Client: A phenylalanine on a target loop sits against several residues of my nanobody. The target is an LppA-like lipoprotein from Curtobacterium.

Target sequence: MTPEEAQRDALTLLDQTTASADLDWSSPGEPVSKECPKGVRYQYMVHAPVTSKQAELADSLSEFWRSRGLEVERSQQDFGSKYGRVYGATAKADGNAGAAFEITNGNALVSVNSQCVAGSPDDE

Starting nanobody: DVQLVESGGGLVQPGGSLRLSCAASESTSIFDNPAWYRQGPGEQRELVAVIFYFGVIYYADSVKGRFTISRDNAKNMVYLLMSNLRPEDTAVYYCNRLFQKPWGQGTQVTVSS

Backbone model:
């Protein structure tokens, strides 16, 4: 798998993830390149405002990732009345690829990591 | 993947101050929601402070008004300034991203007369 193919696969999962939730998602920018054992991995991140039903959104995103065959681990913590309950999850796929979300009382954040591929952060 | 190195702990008297530091091996996304946790003897690890993605800061009630979390993105550093320390603040302190693994070695803070 080439660096370009890895980036395309990550963006496809991200696009499918955001399409599963009707929110005002930001555009993904340039990826963050990360070193990994085989060479390089790419991370994309988007966010959207969330005004209500954060638990339902967390359930919906988790169910979508599970329907795609990802192994999902959920976490959450109550940060009191000012910040509310914050929901997190990670979803794992083969080859170090995966996704994560964080949902607060005002914001949803989704990131996707590509598979680790041969190359370096500067050589696409 | 990411290495986190905590430092700045030590032995201090009640009412004293310490500044903990956290260095990450990679910049940017690893510090989305930087957080400090602590684990006292025989206790479970608990969240002390976190900077949320948009800059909103949370503190546990037990440390509110005494501890200050901050970060320096240019230096890829996260800090915890602890003031008016009490014996119950004795713990190993860890930095991480909220809800993330793995953990570093931590830095020991001991508050004792």
């Amino acid at each position: 798998m080439t660096p370009e193919e890895a980036q395309r696969d990550a963006l496809t999962l991200l696009d499918q993830t955001t399409a599963s939730a009707d929110l005002d998602w930001s555009s993904p920018g340039e990826p963050v390149s990360k070193e990994c054992p085989k060479g390089v991995r790419y991370q994309y991140m988007v966010h959207a405002p969330v005004t209500s039903k954060q638990a339902e959104l967390a359930d919906s995103l988790s169910e979508f990732w599970r329907s795609r065959g990802l192994e999902v681990e959920r976490s959450q913590q109550d940060f009191g009345s000012k910040y509310g309950r914050v929901y997190g999850a990670t979803a794992k796929a083969d080859g170090n690829a995966g996704a994560a979300f964080e949902i607060t009382n005002g914001n949803a954040l989704v990131s996707v990591n590509s598979q680790c591929v041969a190359g370096s952060p500067d050589d696409e | 993947d990411v290495q986190l190195v905590e430092s700045g702990g030590g032995l201090v008297q009640p009412g004293g101050s310490l500044r903990l530091s956290c260095a990450a091996s990679e910049s940017t996304s690893i510090f989305d929601n930087p957080a400090w946790y602590r684990q006292g003897p025989g206790e479970q690890r608990e969240l002390v402070a976190v900077i949320f993605y948009f800059g909103v800061i949370y503190y546990a009630d037990s440390v509110k008004g005494r501890f200050t979390i901050s970060r320096d993105n240019a230096k890829n550093m996260v800090y915890l300034l602890m003031s008016n320390l009490r014996p119950e603040d004795t713990a190993v302190y860890y930095c991480n991203r909220l809800f993330q693994k793995p953990w570093g070695q931590g830095t020991q803070v001991t508050v004792s007369s």

Consultant: That is target F79, near Y83 and beside a set of strands. Numbering runs sequentially along each chain, without an antibody scheme, and every change is in the binder. All structures and outcomes here are computed, not measured.

Client: The first round is F52V. In CDR2, F52 rests against target F79, Y83 and V86.

Consultant: The variant is predicted to bind more weakly, and has no reliable pose. Valine is probably too short to fill that hydrophobic patch.

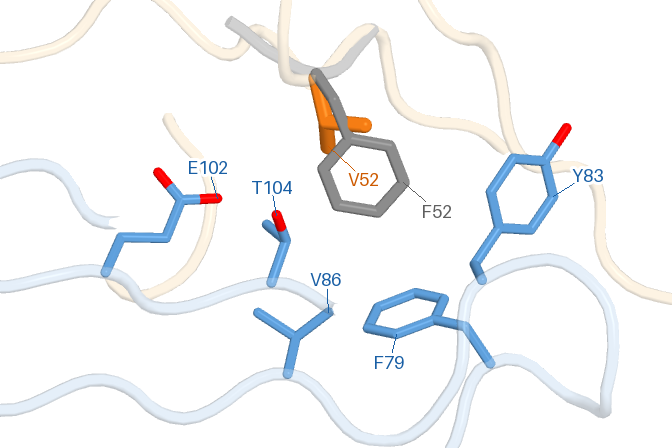
F52V overlaid on the earlier pose near target F79, Y83 and V86, with the old side chain gray, the new one orange and target residues blue. In every panel, a dashed line is a polar contact in that particular model; the text counts only contacts that most of the models share.

Client: What about F99Y? F99, in CDR3, lies across target S75, Q76, Q77, V86 and G88.

Consultant: Predicted affinity is lower, and the binder's placement is uncertain. The added hydroxyl may be hard to accommodate there.

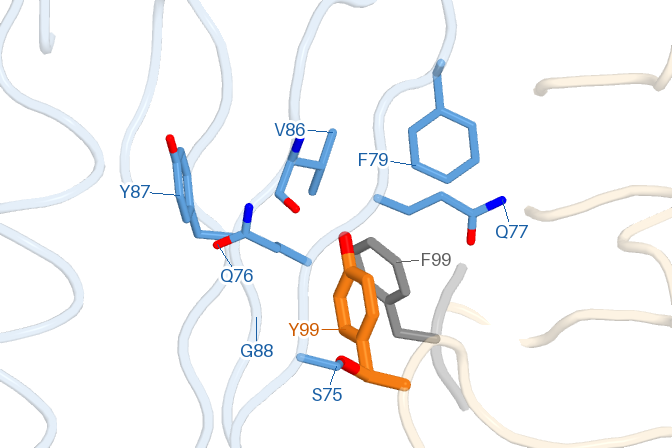
F99Y near target S75, Q77, V86 and G88.

Client: And I57L/F99M? I57, in CDR2, hydrogen-bonds through its backbone to target Y83, and F99 covers the same strands.

Consultant: A predicted loss, again without a trustworthy pose. Methionine lacks the flat ring, but either change could be responsible.

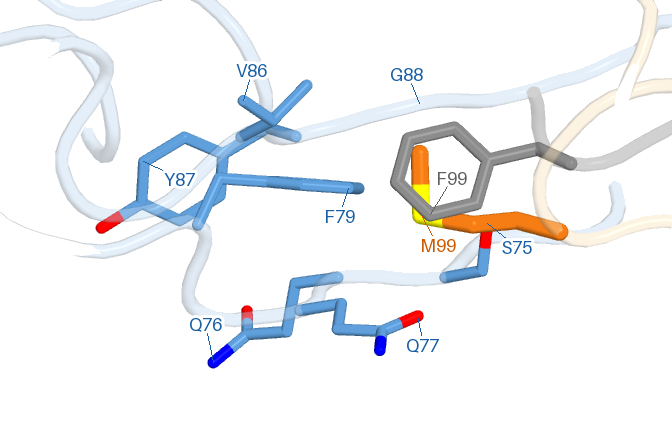
F99M near target S75, Q77, V86 and G88.

Client: Next is D32Y/Y58W. D32 in CDR1 has no lasting contact, while Y58 in CDR2 leans on target F79 and Y83.

Consultant: This pair is predicted to bind more tightly and becomes the baseline. The pose shifts: W58 keeps both partners, Y32 grazes target A100, and binder I30 meets target Q43. The broader indole may cover the aromatics better, though the two changes share the credit.

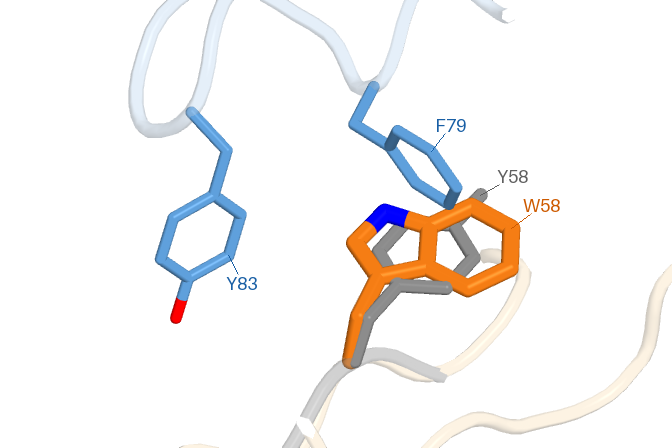
Y58W beside target F79 and Y83, with the old binder overlaid on the new pose.

Client: What does F99G do to the position covering target S75 to Q77, V86 and G88?

Consultant: It is inferior by the score, with no dependable pose. Removing the side chain presumably leaves that surface bare.

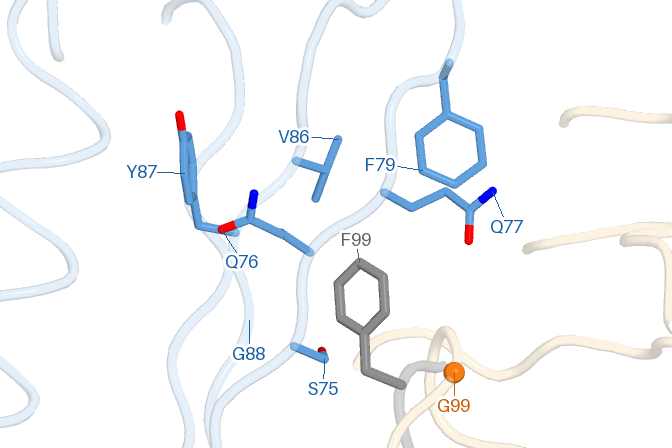
F99G near target S75, Q77, V86 and G88.

Client: N33 in CDR1 hydrogen-bonds to target E102. How does N33S fare?

Consultant: A predicted gain, so it carries forward. Serine keeps the bond as the pose shifts. Binder E26 forms a salt bridge with target R41 and F52 settles on target V86, while I30 leaves target Q43. A shorter donor may let the binder seat better.

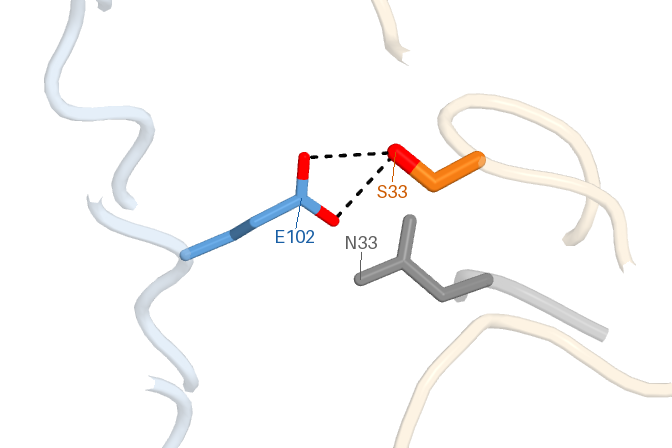
N33S beside target E102.

Client: Now F54D/F99Y. F54 in CDR2 touches target H47 and N107, and F99 has its usual strand contacts.

Consultant: Predicted affinity is far lower. D54 has no stable partner, and the E26 salt bridge disappears. Y99 hydrogen-bonds to the backbone of target Q77 and V86, but those bonds may not repay the cost of burying a hydroxyl. The effect of D54 cannot be separated out.

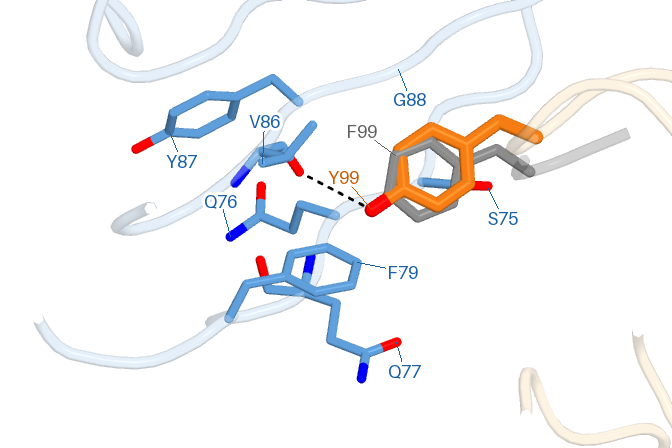
F99Y among target Q77, V86, Y87 and G88.

Client: And Y53E/L98W? Y53 in CDR2 contacts target M45, H47 and L109, and L98 in CDR3 contacts target F79.

Consultant: Predicted affinity is about the same, so the baseline stays. In a shifted pose, E53 hydrogen-bonds to target Q43 and S111, and W98 spreads over target F79, V86 and G88 and bonds to E102. However, binder E26, F52 and F54 lose contacts, so gains and losses may cancel.

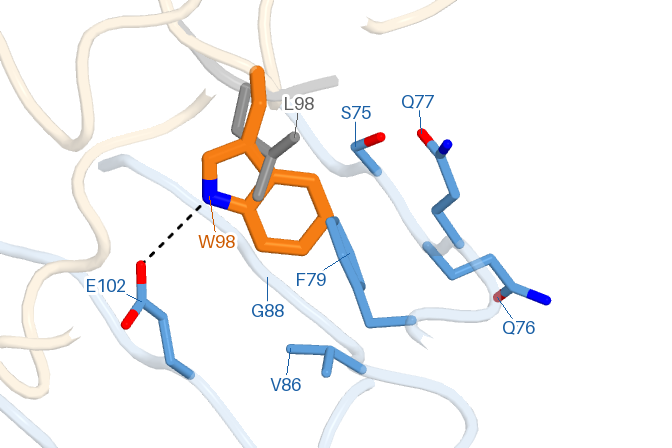
L98W near target F79, V86 and E102, with the old binder overlaid on the new pose.

Client: In CDR1, S27 brushes target S33 and K34, and Y32 now rests on target M45. What about S27G/Y32F?

Consultant: The score hardly moves, and neither is kept. G27 skims target K34, while F32 reaches target M45, A100, F101, E102, L109 and S111. Broader contact brings no predicted benefit here.

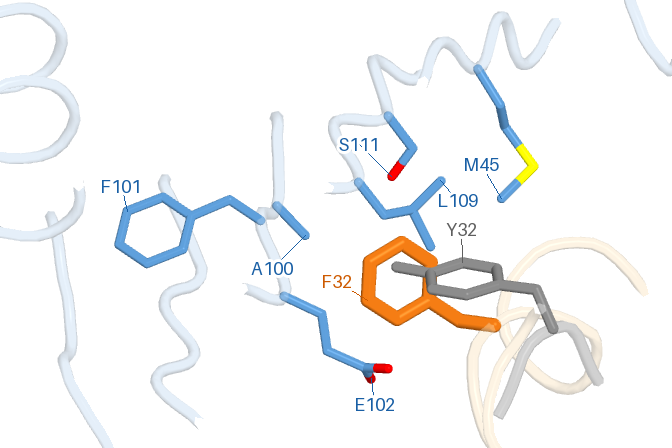
Y32F near target M45, E102 and L109.

Client: Then I30S/V56R. I30 has no persistent contact, and V56 in CDR2 sits against target Y83.

Consultant: The pair is superior by the score and joins the baseline. R56 stays on Y83 and adds a hydrogen bond to target N105, while S30 lightly touches target V32 and Q43. Arginine's reach plausibly helps, as might removing an exposed hydrophobic side chain.

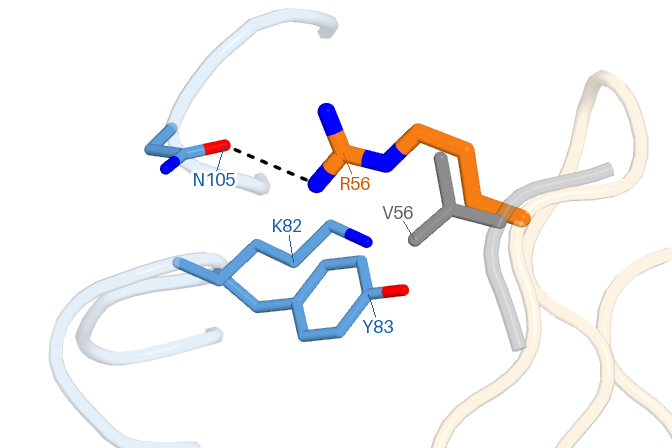
V56R near target K82, Y83 and N105.

Client: What happens with F52Y, where the ring meets target F79, Y83 and V86?

Consultant: It is predicted to bind far more weakly. Y52 loses target Y83, and neighboring Y53 loses target H47, although binder T28 picks up target K34. Together with the valine result, this suggests a snug, nonpolar site with little tolerance for a hydroxyl.

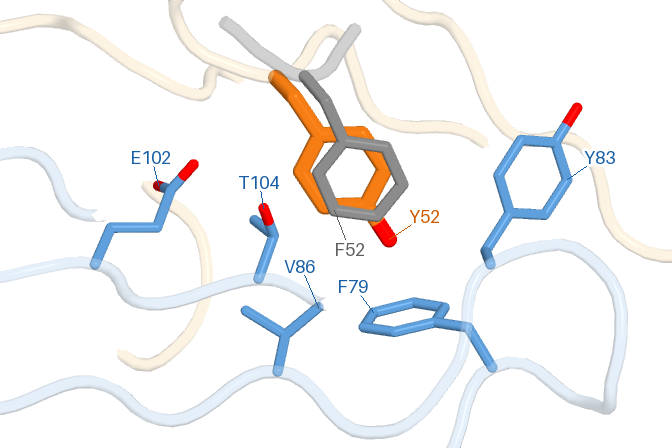
F52Y near target F79, Y83 and V86.

Client: Next, Y32G/Y53F/F54D. Y32 contacts target M45, E102 and L109; Y53 contacts target M45, H47 and L109; F54 contacts target H47 and N107.

Consultant: Predicted affinity is higher, and all three are kept. F53 holds H47 and L109, G32 and D54 make only glancing contact, and binder R97 gains a hydrogen bond to target S111. Less bulk may relieve crowding, though no single change can be credited. D54 is evidently tolerated here, which points toward F99Y as the problem in their earlier pairing.

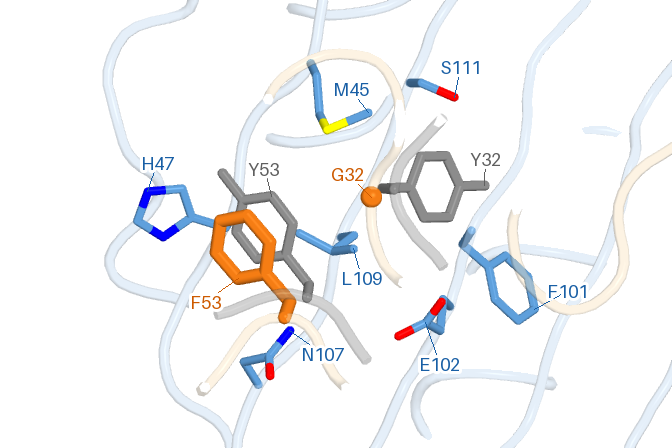
Y53F and Y32G near target M45, H47, E102 and L109.

Client: And W58F/F99H? W58 lies against target F79 and Y83, and F99's patch now includes target Y87.

Consultant: A large predicted loss. The pose moves, and F58 keeps its partners. H99 makes a backbone hydrogen bond with target S75 but loses Y87 and G88, and R97's bond goes. A smaller, more polar ring probably suits this patch poorly, though F58 may contribute.

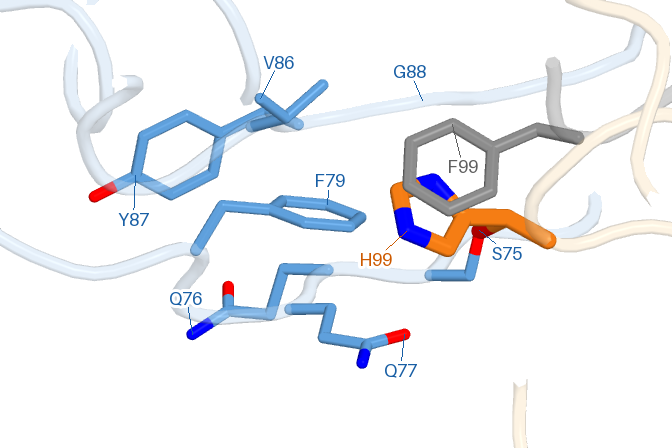
F99H near target S75, V86, Y87 and G88.

Client: F31 in CDR1 has no consistent target contact. What does F31G do?

Consultant: It is predicted to bind more tightly, making it the new baseline. G31 just brushes target Q43, M45 and S111. Binder S33 adds a backbone hydrogen bond to target E102, while S30 and R97 lose contacts. Dropping an idle ring may free the loop to approach E102.

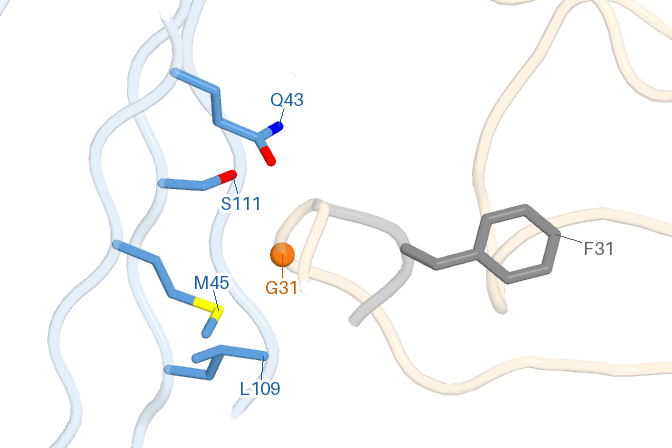
F31G near target Q43, M45 and S111, with the old binder overlaid on the new pose.

Client: K101 in CDR3 forms a salt bridge with target E73. What about K101N?

Consultant: Predicted affinity is essentially unchanged, and lysine stays. N101 only grazes target E73 and T90, while F99 gains target F79. The salt bridge seems dispensable, perhaps because water competes for it.

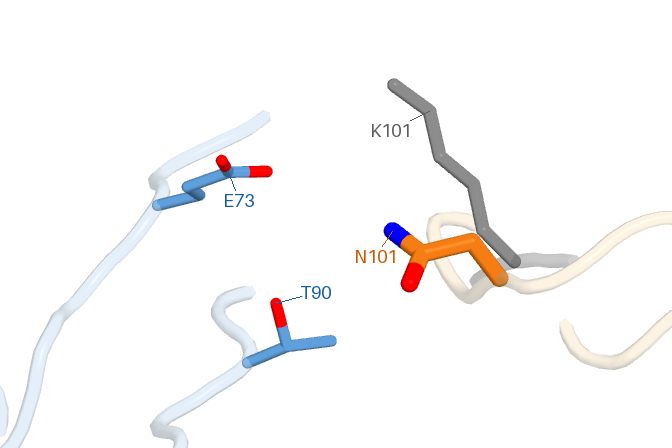
K101N near target E73 and T90.

Client: Now F99I/Q100Y. F99 spans target S75 to Q77 and V86 to G88, and its neighbor Q100 skims target T90 and A100.

Consultant: This is far inferior by the score. I99 retains only G88, Y100 finds no steady partner, and F52 loses target T104. A branched side chain probably cannot replace the ring's flat face, although Y100 may share the blame.

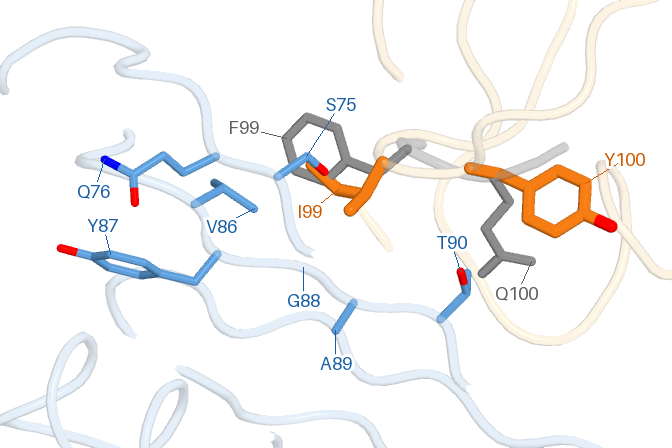
F99I and Q100Y near target V86, G88 and T90.

Client: And S33A/F53Y? S33 bonds to target E102 by backbone and side chain, and F53 touches target H47, N107 and L109.

Consultant: Predicted affinity falls sharply. A33 keeps only the backbone bond, Y53 loses N107, and F52 loses target T104. The missing serine hydroxyl is a plausible cause, but the added tyrosine hydroxyl could also matter.

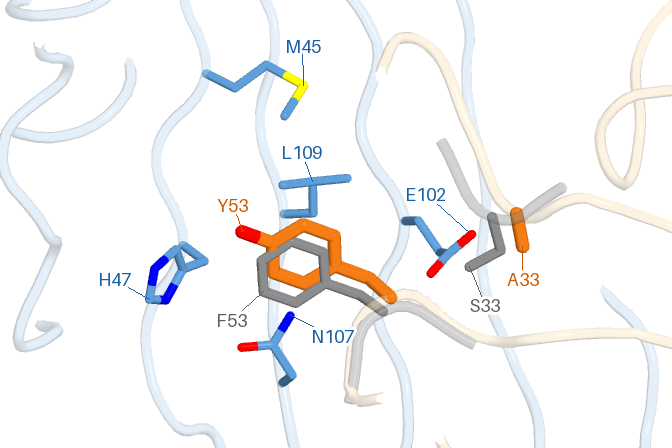
F53Y and S33A near target H47, E102, N107 and L109.

Client: What about S33E, at that same contact with target E102?

Consultant: It is predicted to bind more weakly. E33 puts a negative charge beside E102, which likely repels it. Binder R97 and Q100 engage E102 instead, and L98 leaves target F79.

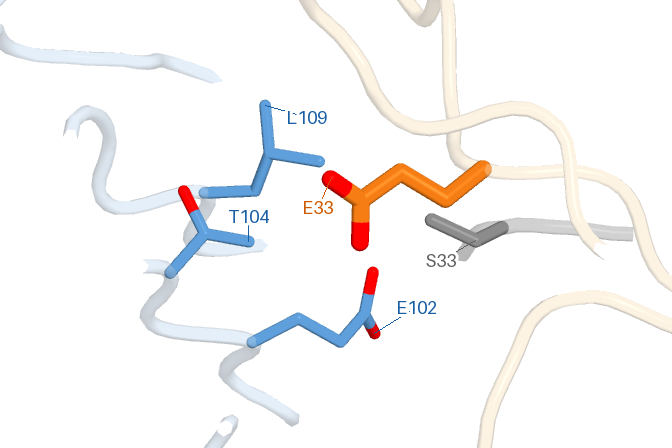
S33E near target E102, T104 and L109.

Client: Which design is best overall?

Consultant: The baseline reached with F31G, carrying I30S/F31G/D32G/N33S/Y53F/F54D/V56R/Y58W. It is far superior to the start by the score, and its modelled interface is confident.

Final nanobody: DVQLVESGGGLVQPGGSLRLSCAASESTSSGGSPAWYRQGPGEQRELVAVIFFDGRIWYADSVKGRFTISRDNAKNMVYLLMSNLRPEDTAVYYCNRLFQKPWGQGTQVTVSS

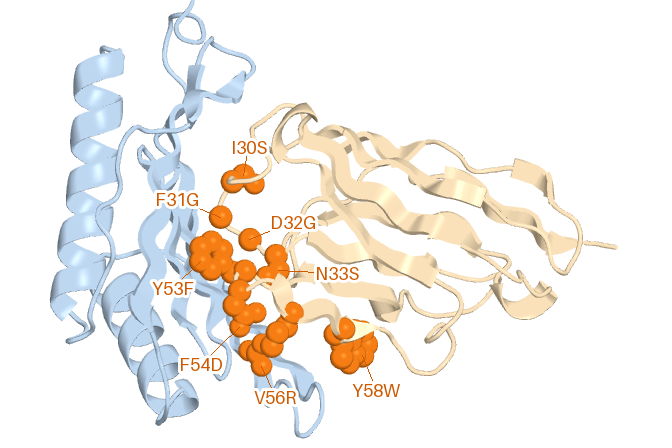
The final complex, with the target pale blue, the binder pale orange and side chains that differ from the start as orange spheres.

Client: So what does this target want from a binder?

Consultant: The predictions favor phenylalanine at binder 99, across the target strands around Q76 and G88, and at 52, against target F79, Y83 and V86. Binder L47, L98 and W58 also surround F79. At 33, they favor a small hydrogen-bond donor for target E102, with glycine at 31 to give the loop room.

With less certainty, since these arrive in combinations, they favor tryptophan at 58, arginine at 56 reaching target Y83 and N105, phenylalanine at 53 on target H47 and L109, and small residues at 30 and 32. The charge at 101 appears optional. Avoid shrinking or adding polarity to the rings at 52 and 99, or placing an acid at 33 next to target E102.